The target is Photosystem II extrinsic protein U from Synechococcus elongatus.

Target sequence: LSLQSPLLAVAEAEIRNEADAQRIEAGGKLDLNNIGVRAFQQFPGMYPYLASKIVLGGPYDSVDDVLKLDLSDRQREVFEQYKENFTVTPPRDALNEGDDRINNGIYR

Starting minibinder sequence: QEEDENELDYSDDFEEFLSEEISGSPLGDEFTYYLLKGLPFSKRLVRRIKRKYREWKRRKEAEQQ

Co-folded model of the target and the binder:
């Protein structure tokens, strides 16, 4: 059974959002299969449209699989500029339930 | 069919506008929500985005003069 627990999801979204920021600040990589869409705000040119395409087109087996999406030439160039900042791991249910990819936006 | 008020044209200029002006604002967050939920954009949302886009284009043209 799929249970919606928005209160628990809010707490997990706060943790996820901070972890994503720490990965970038520590020189780590953002996980395309599990991060919230707003994490792409850190990369000029990606948020909101290209970021949404990436999240909707997942999950991926490798970072380069994003290039198989129907991207414009501009979007491809922007993604390639930043692709060294990304990684993929298996999708985790706790990070992909309900609105989790949208609502890790504890930001403003 | 009279007007295509609820559709956005994703030209290179429009994508640049989204990333420069709308990114990081509540309007960009609302836009993203509709995209990720697969919802048709509301008429109000489209109208607000198009207004911001026209304002952004005017500023860009003024900067080129």
């Amino acid at each position: 059974l799929s249970l919606q627990s928005p209160l628990l999801a809010v707490a997990e979204a706060e943790i996820r959002n901070e972890a994503d920021a720490q990965r970038i600040e520590a020189g780590g990589k953002l996980d395309l299969n599990n991060i919230g869409v707003r994490a792409f705000q850190q990369f000029p040119g990606m948020y909101p449209y290209l970021a949404s395409k990436i999240v909707l087109g997942g999950p991926y087996d490798s970072v380069d699989d994003v290039l198989k999406l129907d991207l414009s030439d501009r979007q491809r160039e922007v993604f390639e500029q930043y692709k060294e900042n990304f990684t993929v791991t298996p999708p985790r249910d706790a990070l992909n339930e309900g609105d989790d990819r949208i609502n890790n936006g504890i930001y403003r | 069919q009279e007007e295509d008020e609820n559709e956005l044209d994703y030209s290179d200029d429009f994508e640049e506008f989204l990333s420069e002006e709308i990114s990081g604002s509540p309007l960009g967050d609302e836009f993203t929500y509709y995209l990720l939920k697969g919802l048709p954009f509301s008429k109000r949302l489209v109208r607000r985005i198009k207004r911001k886009y026209r304002e952004w284009k005017r500023r860009k043209e003024a900067e080129q003069q």

Nothing here is measured in a lab: every structure and every effect is a computer prediction.

What does Glu3Asp, in the binder's opening loop, do to binding?

Prediction: Affinity is expected to stay about the same. Neither acid makes a lasting contact with the target, so shortening the side chain probably matters little. The starting design remains the running best.

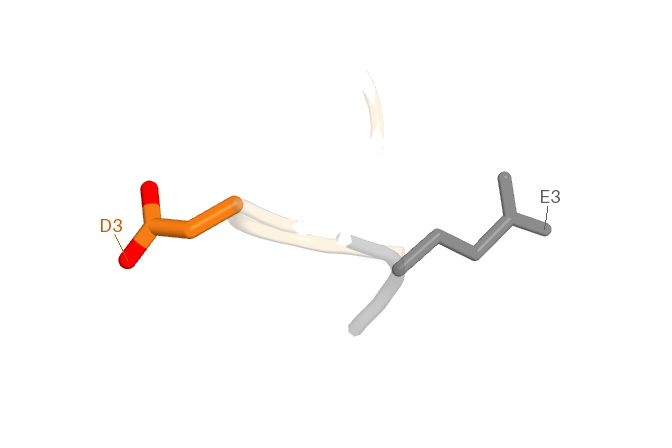
Glu3Asp, with the old binder laid onto the new pose and no target residue near enough to draw; close-ups show old side chains in gray, new ones in orange and target residues in blue. Only one of the repeated predictions is pictured each time, with dashes for its possible hydrogen bonds; the discussion ignores those that don't recur across predictions.

What happens with Leu18Phe in the first helix and Leu36Gln in the second?

Prediction: This candidate is expected to be a far weaker binder, and it cannot be placed reliably on the target. Before the edits, Leu18 touches target Pro48, while Leu36 nestles among target Val37, Ser52, Val55, Leu56 and Ile102. A polar glutamine plausibly suits that greasy patch poorly, but the bulkier phenylalanine could also be responsible.

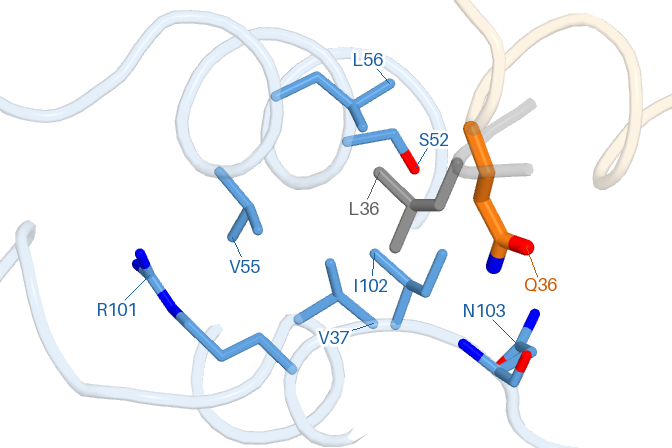
Leu36Gln with target Val37, Ser52, Val55, Leu56, Arg101, Ile102 and Asn103.

How does Thr32Leu, in the second helix, fare?

Prediction: The edit is expected to reduce affinity. Thr32 rests against target Val37 and Tyr47 and hydrogen-bonds to the tyrosine. Leucine keeps both neighbors and also reaches target Pro48 and Ser52, but it has no hydroxyl. The added packing apparently does not repay the lost bond.

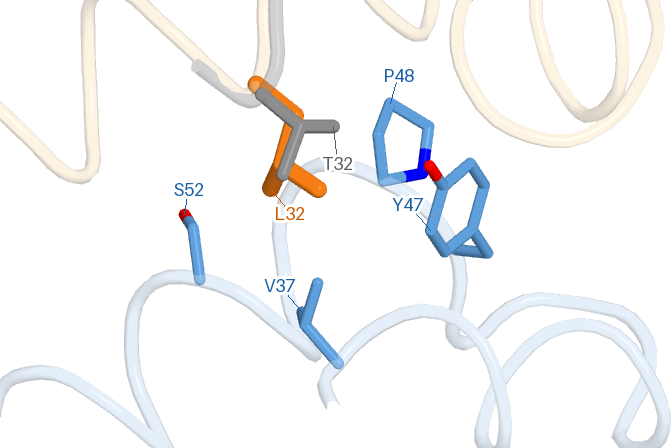
Thr32Leu with target Val37, Tyr47, Pro48 and Ser52.

Does Phe41Leu, in the loop after the second helix, make a difference?

Prediction: A slightly weaker binder is expected. Neither residue holds a contact with the target, but binder Asp29 loses its packing against target Arg38 and its hydrogen bond to target Tyr47. The effect may therefore be indirect.

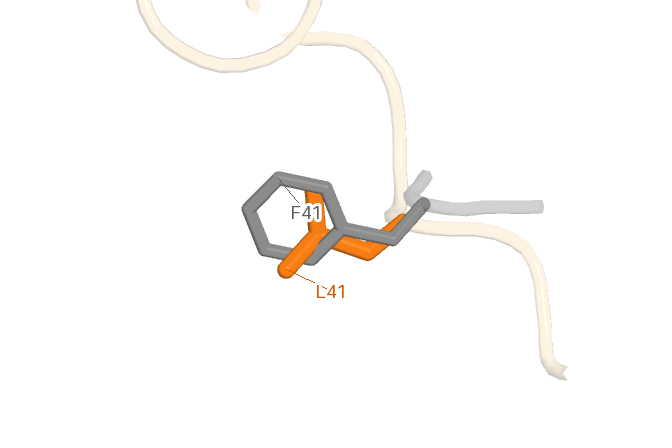
Phe41Leu, with no target residue close enough to show.

What if Glu16Tyr puts an aromatic ring on the first helix?

Prediction: This is expected to reduce affinity. Both side chains only graze target Arg74, so the ring finds no new surface to cover. Removing a negative charge near that arginine may be the cost, and binder Glu15 also loses its hydrogen bond to target Gln75.

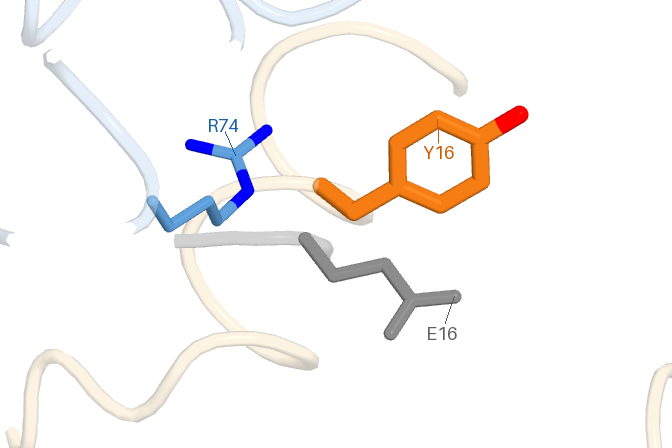
Glu16Tyr beside target Arg74.

And Glu5Asp, back in the opening loop?

Prediction: The candidate is expected to bind about as well as the starting design, which stays the running best. The charge is preserved, and neither side chain settles against the target.

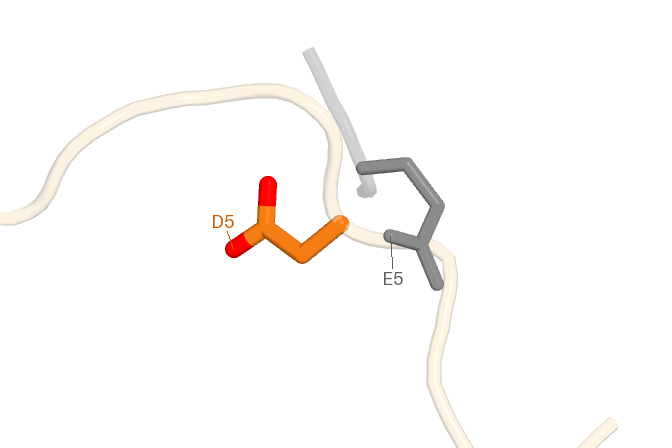
Glu5Asp, with the old binder overlaid on the new pose and no target residue within drawing range.

What follows from Asp29Ile, early in the second helix?

Prediction: The edit is expected to reduce affinity slightly. Asp29 forms a salt bridge with target Arg38 and a hydrogen bond with target Tyr47. Isoleucine still leans on the arginine but can make neither polar interaction, which likely explains the loss.

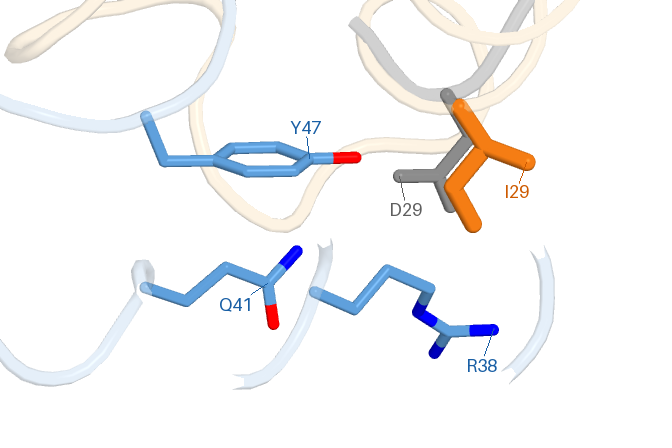
Asp29Ile with target Arg38, Gln41 and Tyr47.

How does Ser19Asp, in the first helix, compare?

Prediction: It is expected to make a slightly stronger binder, and this candidate becomes the running best. Aspartate keeps the serine's contact with target Gly45 and adds a salt bridge to target Arg74. That charge pairing probably supplies the gain, although nearby contacts also shift: binder Glu15, for example, moves its hydrogen bond from target Gln75 to Ser72.

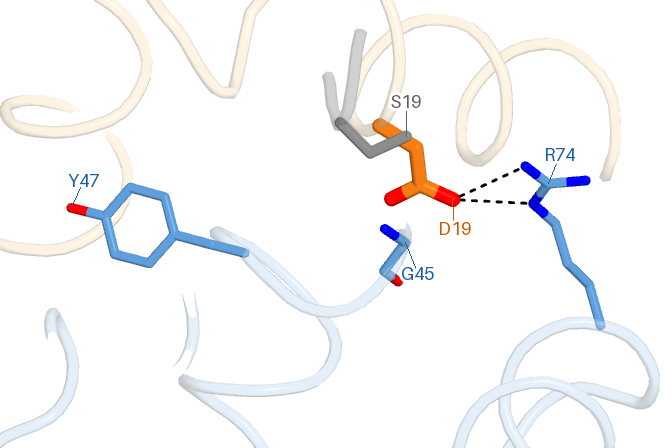
Ser19Asp with target Gly45, Tyr47 and Arg74.

What about Glu15Thr and Thr32Tyr together, one on each of the first two helices?

Prediction: The pair is expected to reduce affinity sharply, and no trustworthy bound arrangement emerges. In the running best, Glu15 lies against target Tyr49 and Gln75 and bonds to Ser72, while Thr32 bonds to target Tyr47. Threonine may be too short at the first site, or tyrosine too large at the second; the effects cannot be separated.

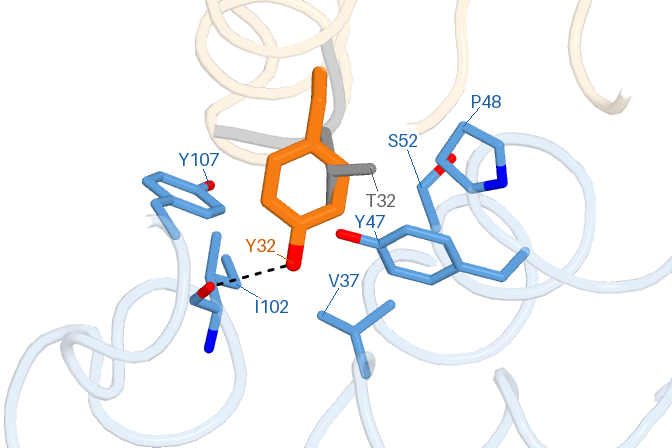
Thr32Tyr with target Val37, Tyr47, Pro48, Ser52, Ile102 and Tyr107.

Where do Ser23Ala in the first helix and Leu35Arg in the second take the design?

Prediction: Together they are expected to enhance affinity, and both join Asp19 in the running best. Ala23 trades the serine's hydrogen bond to the backbone of target Tyr47 for packing against that residue. Arg35 keeps the leucine's contacts with target Tyr49 and Ser52, reaches Leu56 and hydrogen-bonds to Ser52. Arginine can pack with its long stem while its tip bonds, though either edit could account for the gain.

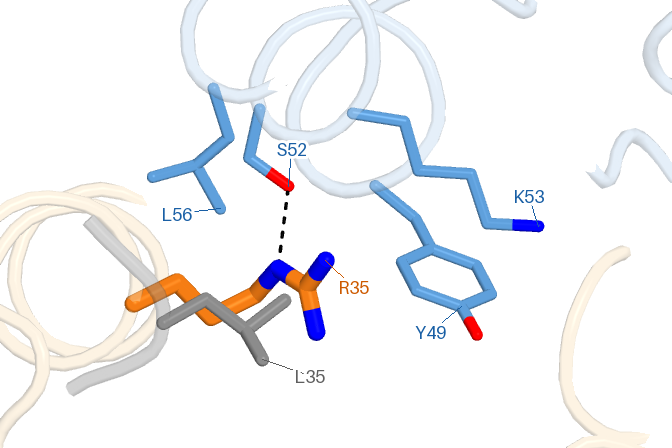
Leu35Arg with target Tyr49, Ser52, Lys53 and Leu56.

What does Leu27Glu do in the second helix?

Prediction: A weaker binder is expected. Neither side chain engages the target steadily, so direct contacts do not explain the result. The leucine may help support the binder's own fold.

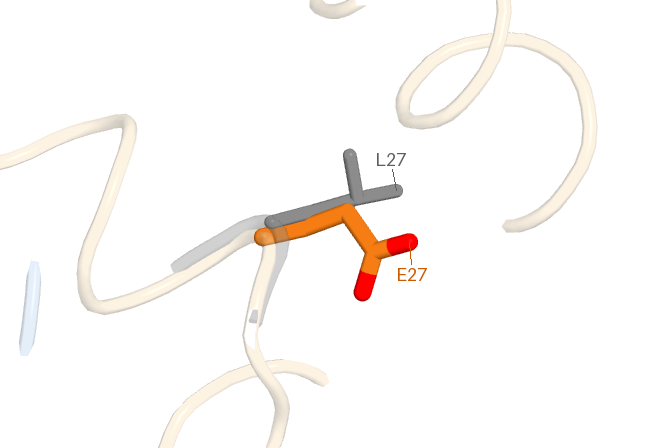
Leu27Glu, with no target residue near enough to appear.

How does the second helix take Asp29Trp?

Prediction: The edit is expected to reduce affinity. Tryptophan lies against target Arg38 and Ile102 but gives up the salt bridge to Arg38 and the hydrogen bond to Tyr47. As with isoleucine, hydrophobic contact seems a poor substitute for the acid.

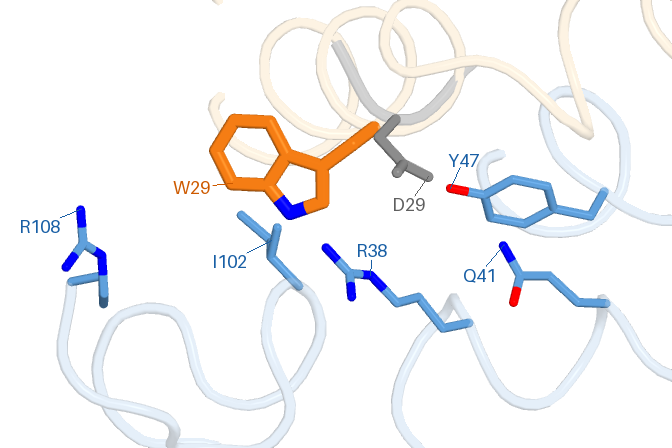
Asp29Trp with target Arg38, Gln41, Tyr47, Ile102 and Arg108.

What comes of Ala23Leu, in the first helix?

Prediction: This candidate is expected to be a much weaker binder. Leucine keeps the alanine's contact with target Tyr47 and adds Gln41, yet binder Asp29 loses its salt bridge and binder Arg35 parts from target Leu56. The larger side chain probably crowds a close fit and disturbs its surroundings.

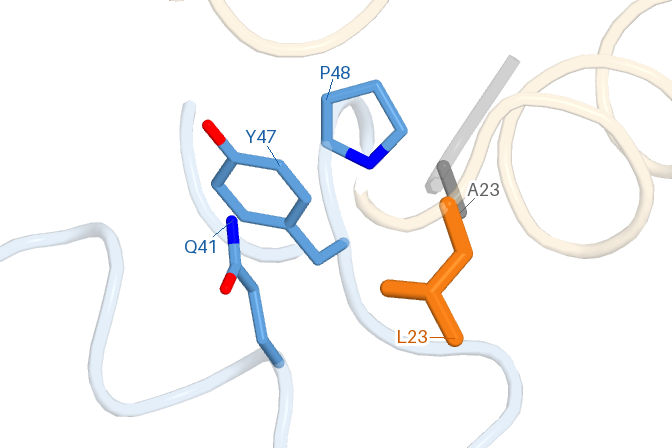
Ala23Leu with target Gln41, Tyr47 and Pro48.

Does Glu30Trp, in the second helix, change anything?

Prediction: It is expected to enhance affinity, and Trp30 is carried into the running best. Neither residue has a stable contact with the target, and the only addition is binder Thr32 touching target Pro48. The helix may sit more snugly, but the contacts leave the cause uncertain.

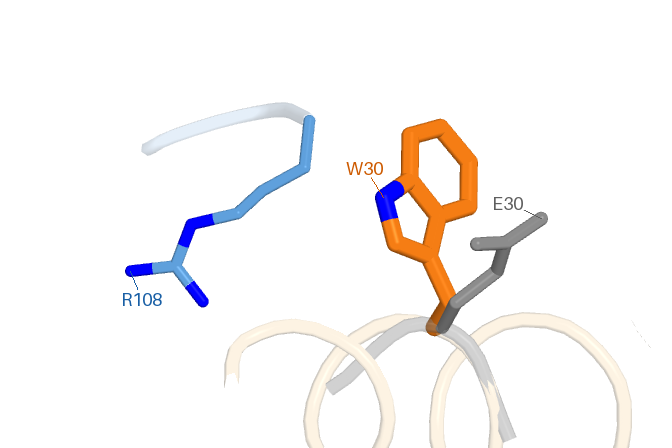
Glu30Trp with target Arg108.

What if Trp30Glu and Arg35Leu restore two starting residues of the second helix?

Prediction: The result is expected to be a weaker binder. Position 30 still lacks a steady partner, and binder Thr32 withdraws from target Pro48. Leu35 touches target Tyr49 and Ser52 but lacks the arginine's hydrogen bond and its reach to Leu56. Since losing Trp30 could explain a decline by itself, the arginine's own worth remains unsettled.

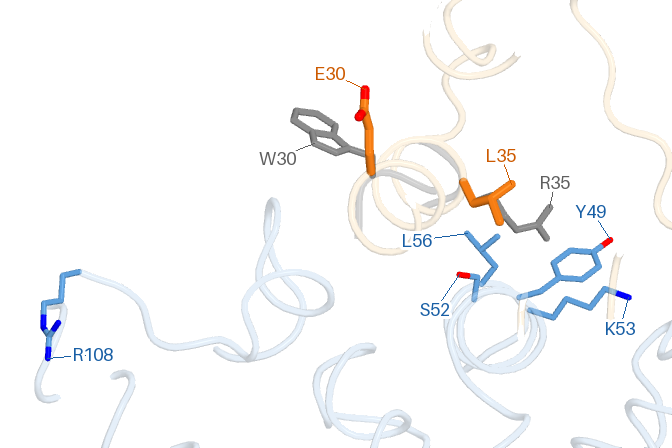
Arg35Leu and Trp30Glu with target Tyr49, Ser52, Lys53, Leu56 and Arg108.

What is the effect of Leu18Asp, in the first helix?

Prediction: The edit is expected to reduce affinity greatly. Leu18 sits against target Tyr49, whereas aspartate finds no lasting partner. The binder shifts, and its Tyr10 and Glu15 also leave that tyrosine. A short, charged side chain probably cannot replace hydrophobic packing on the ring.

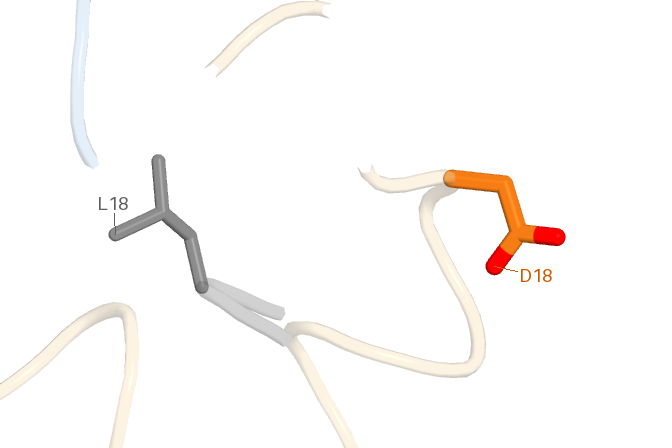
Leu18Asp, with the old binder superimposed on the new pose and no target residue close enough to draw.

The best design overall carries Ser19Asp, Ser23Ala, Glu30Trp and Leu35Arg. It is expected to be a far stronger binder than the starting design, and its interface is modelled with confidence.

Final sequence: QEEDENELDYSDDFEEFLDEEIAGSPLGDWFTYYRLKGLPFSKRLVRRIKRKYREWKRRKEAEQQ

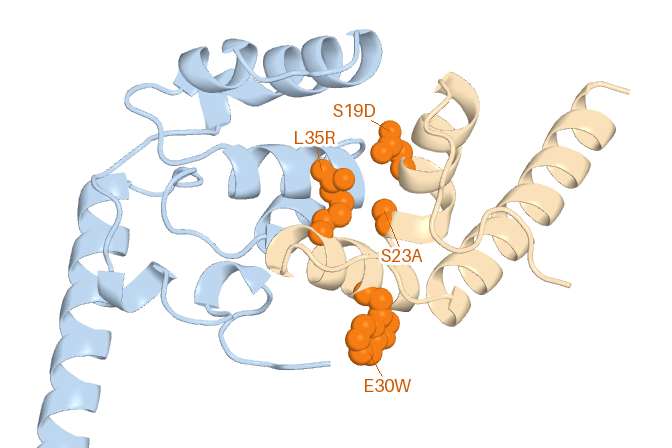
The whole final complex, with the target in pale blue, the binder in pale orange and the side chains that differ from the start as orange spheres.

What, then, does this target want from a binder? The predictions favor a hydrophobic center, with binder Tyr10, Leu18 and Phe31 on target Tyr49, and binder Leu36 on target Val37, Val55, Leu56 and Ile102. Beside target Tyr47 they favor small binder residues: alanine at 23 and a hydrogen-bonding threonine at 32.

Around that center they favor complementary charges and polar groups. Binder Glu16 and Asp19 meet target Arg74, binder Asp29 pairs with target Arg38, binder Lys37 pairs with target Asp99, and binder Glu15 bonds to target Ser72. Tryptophan is favored at binder position 30 for unclear reasons, and arginine at 35 in company with Ala23.

On the binder, the predictions argue against bulk at 23, an acid at 18 or 27, hydrophobic replacements for the polar groups at 16, 29 and 32 and, less certainly, a polar residue at 36.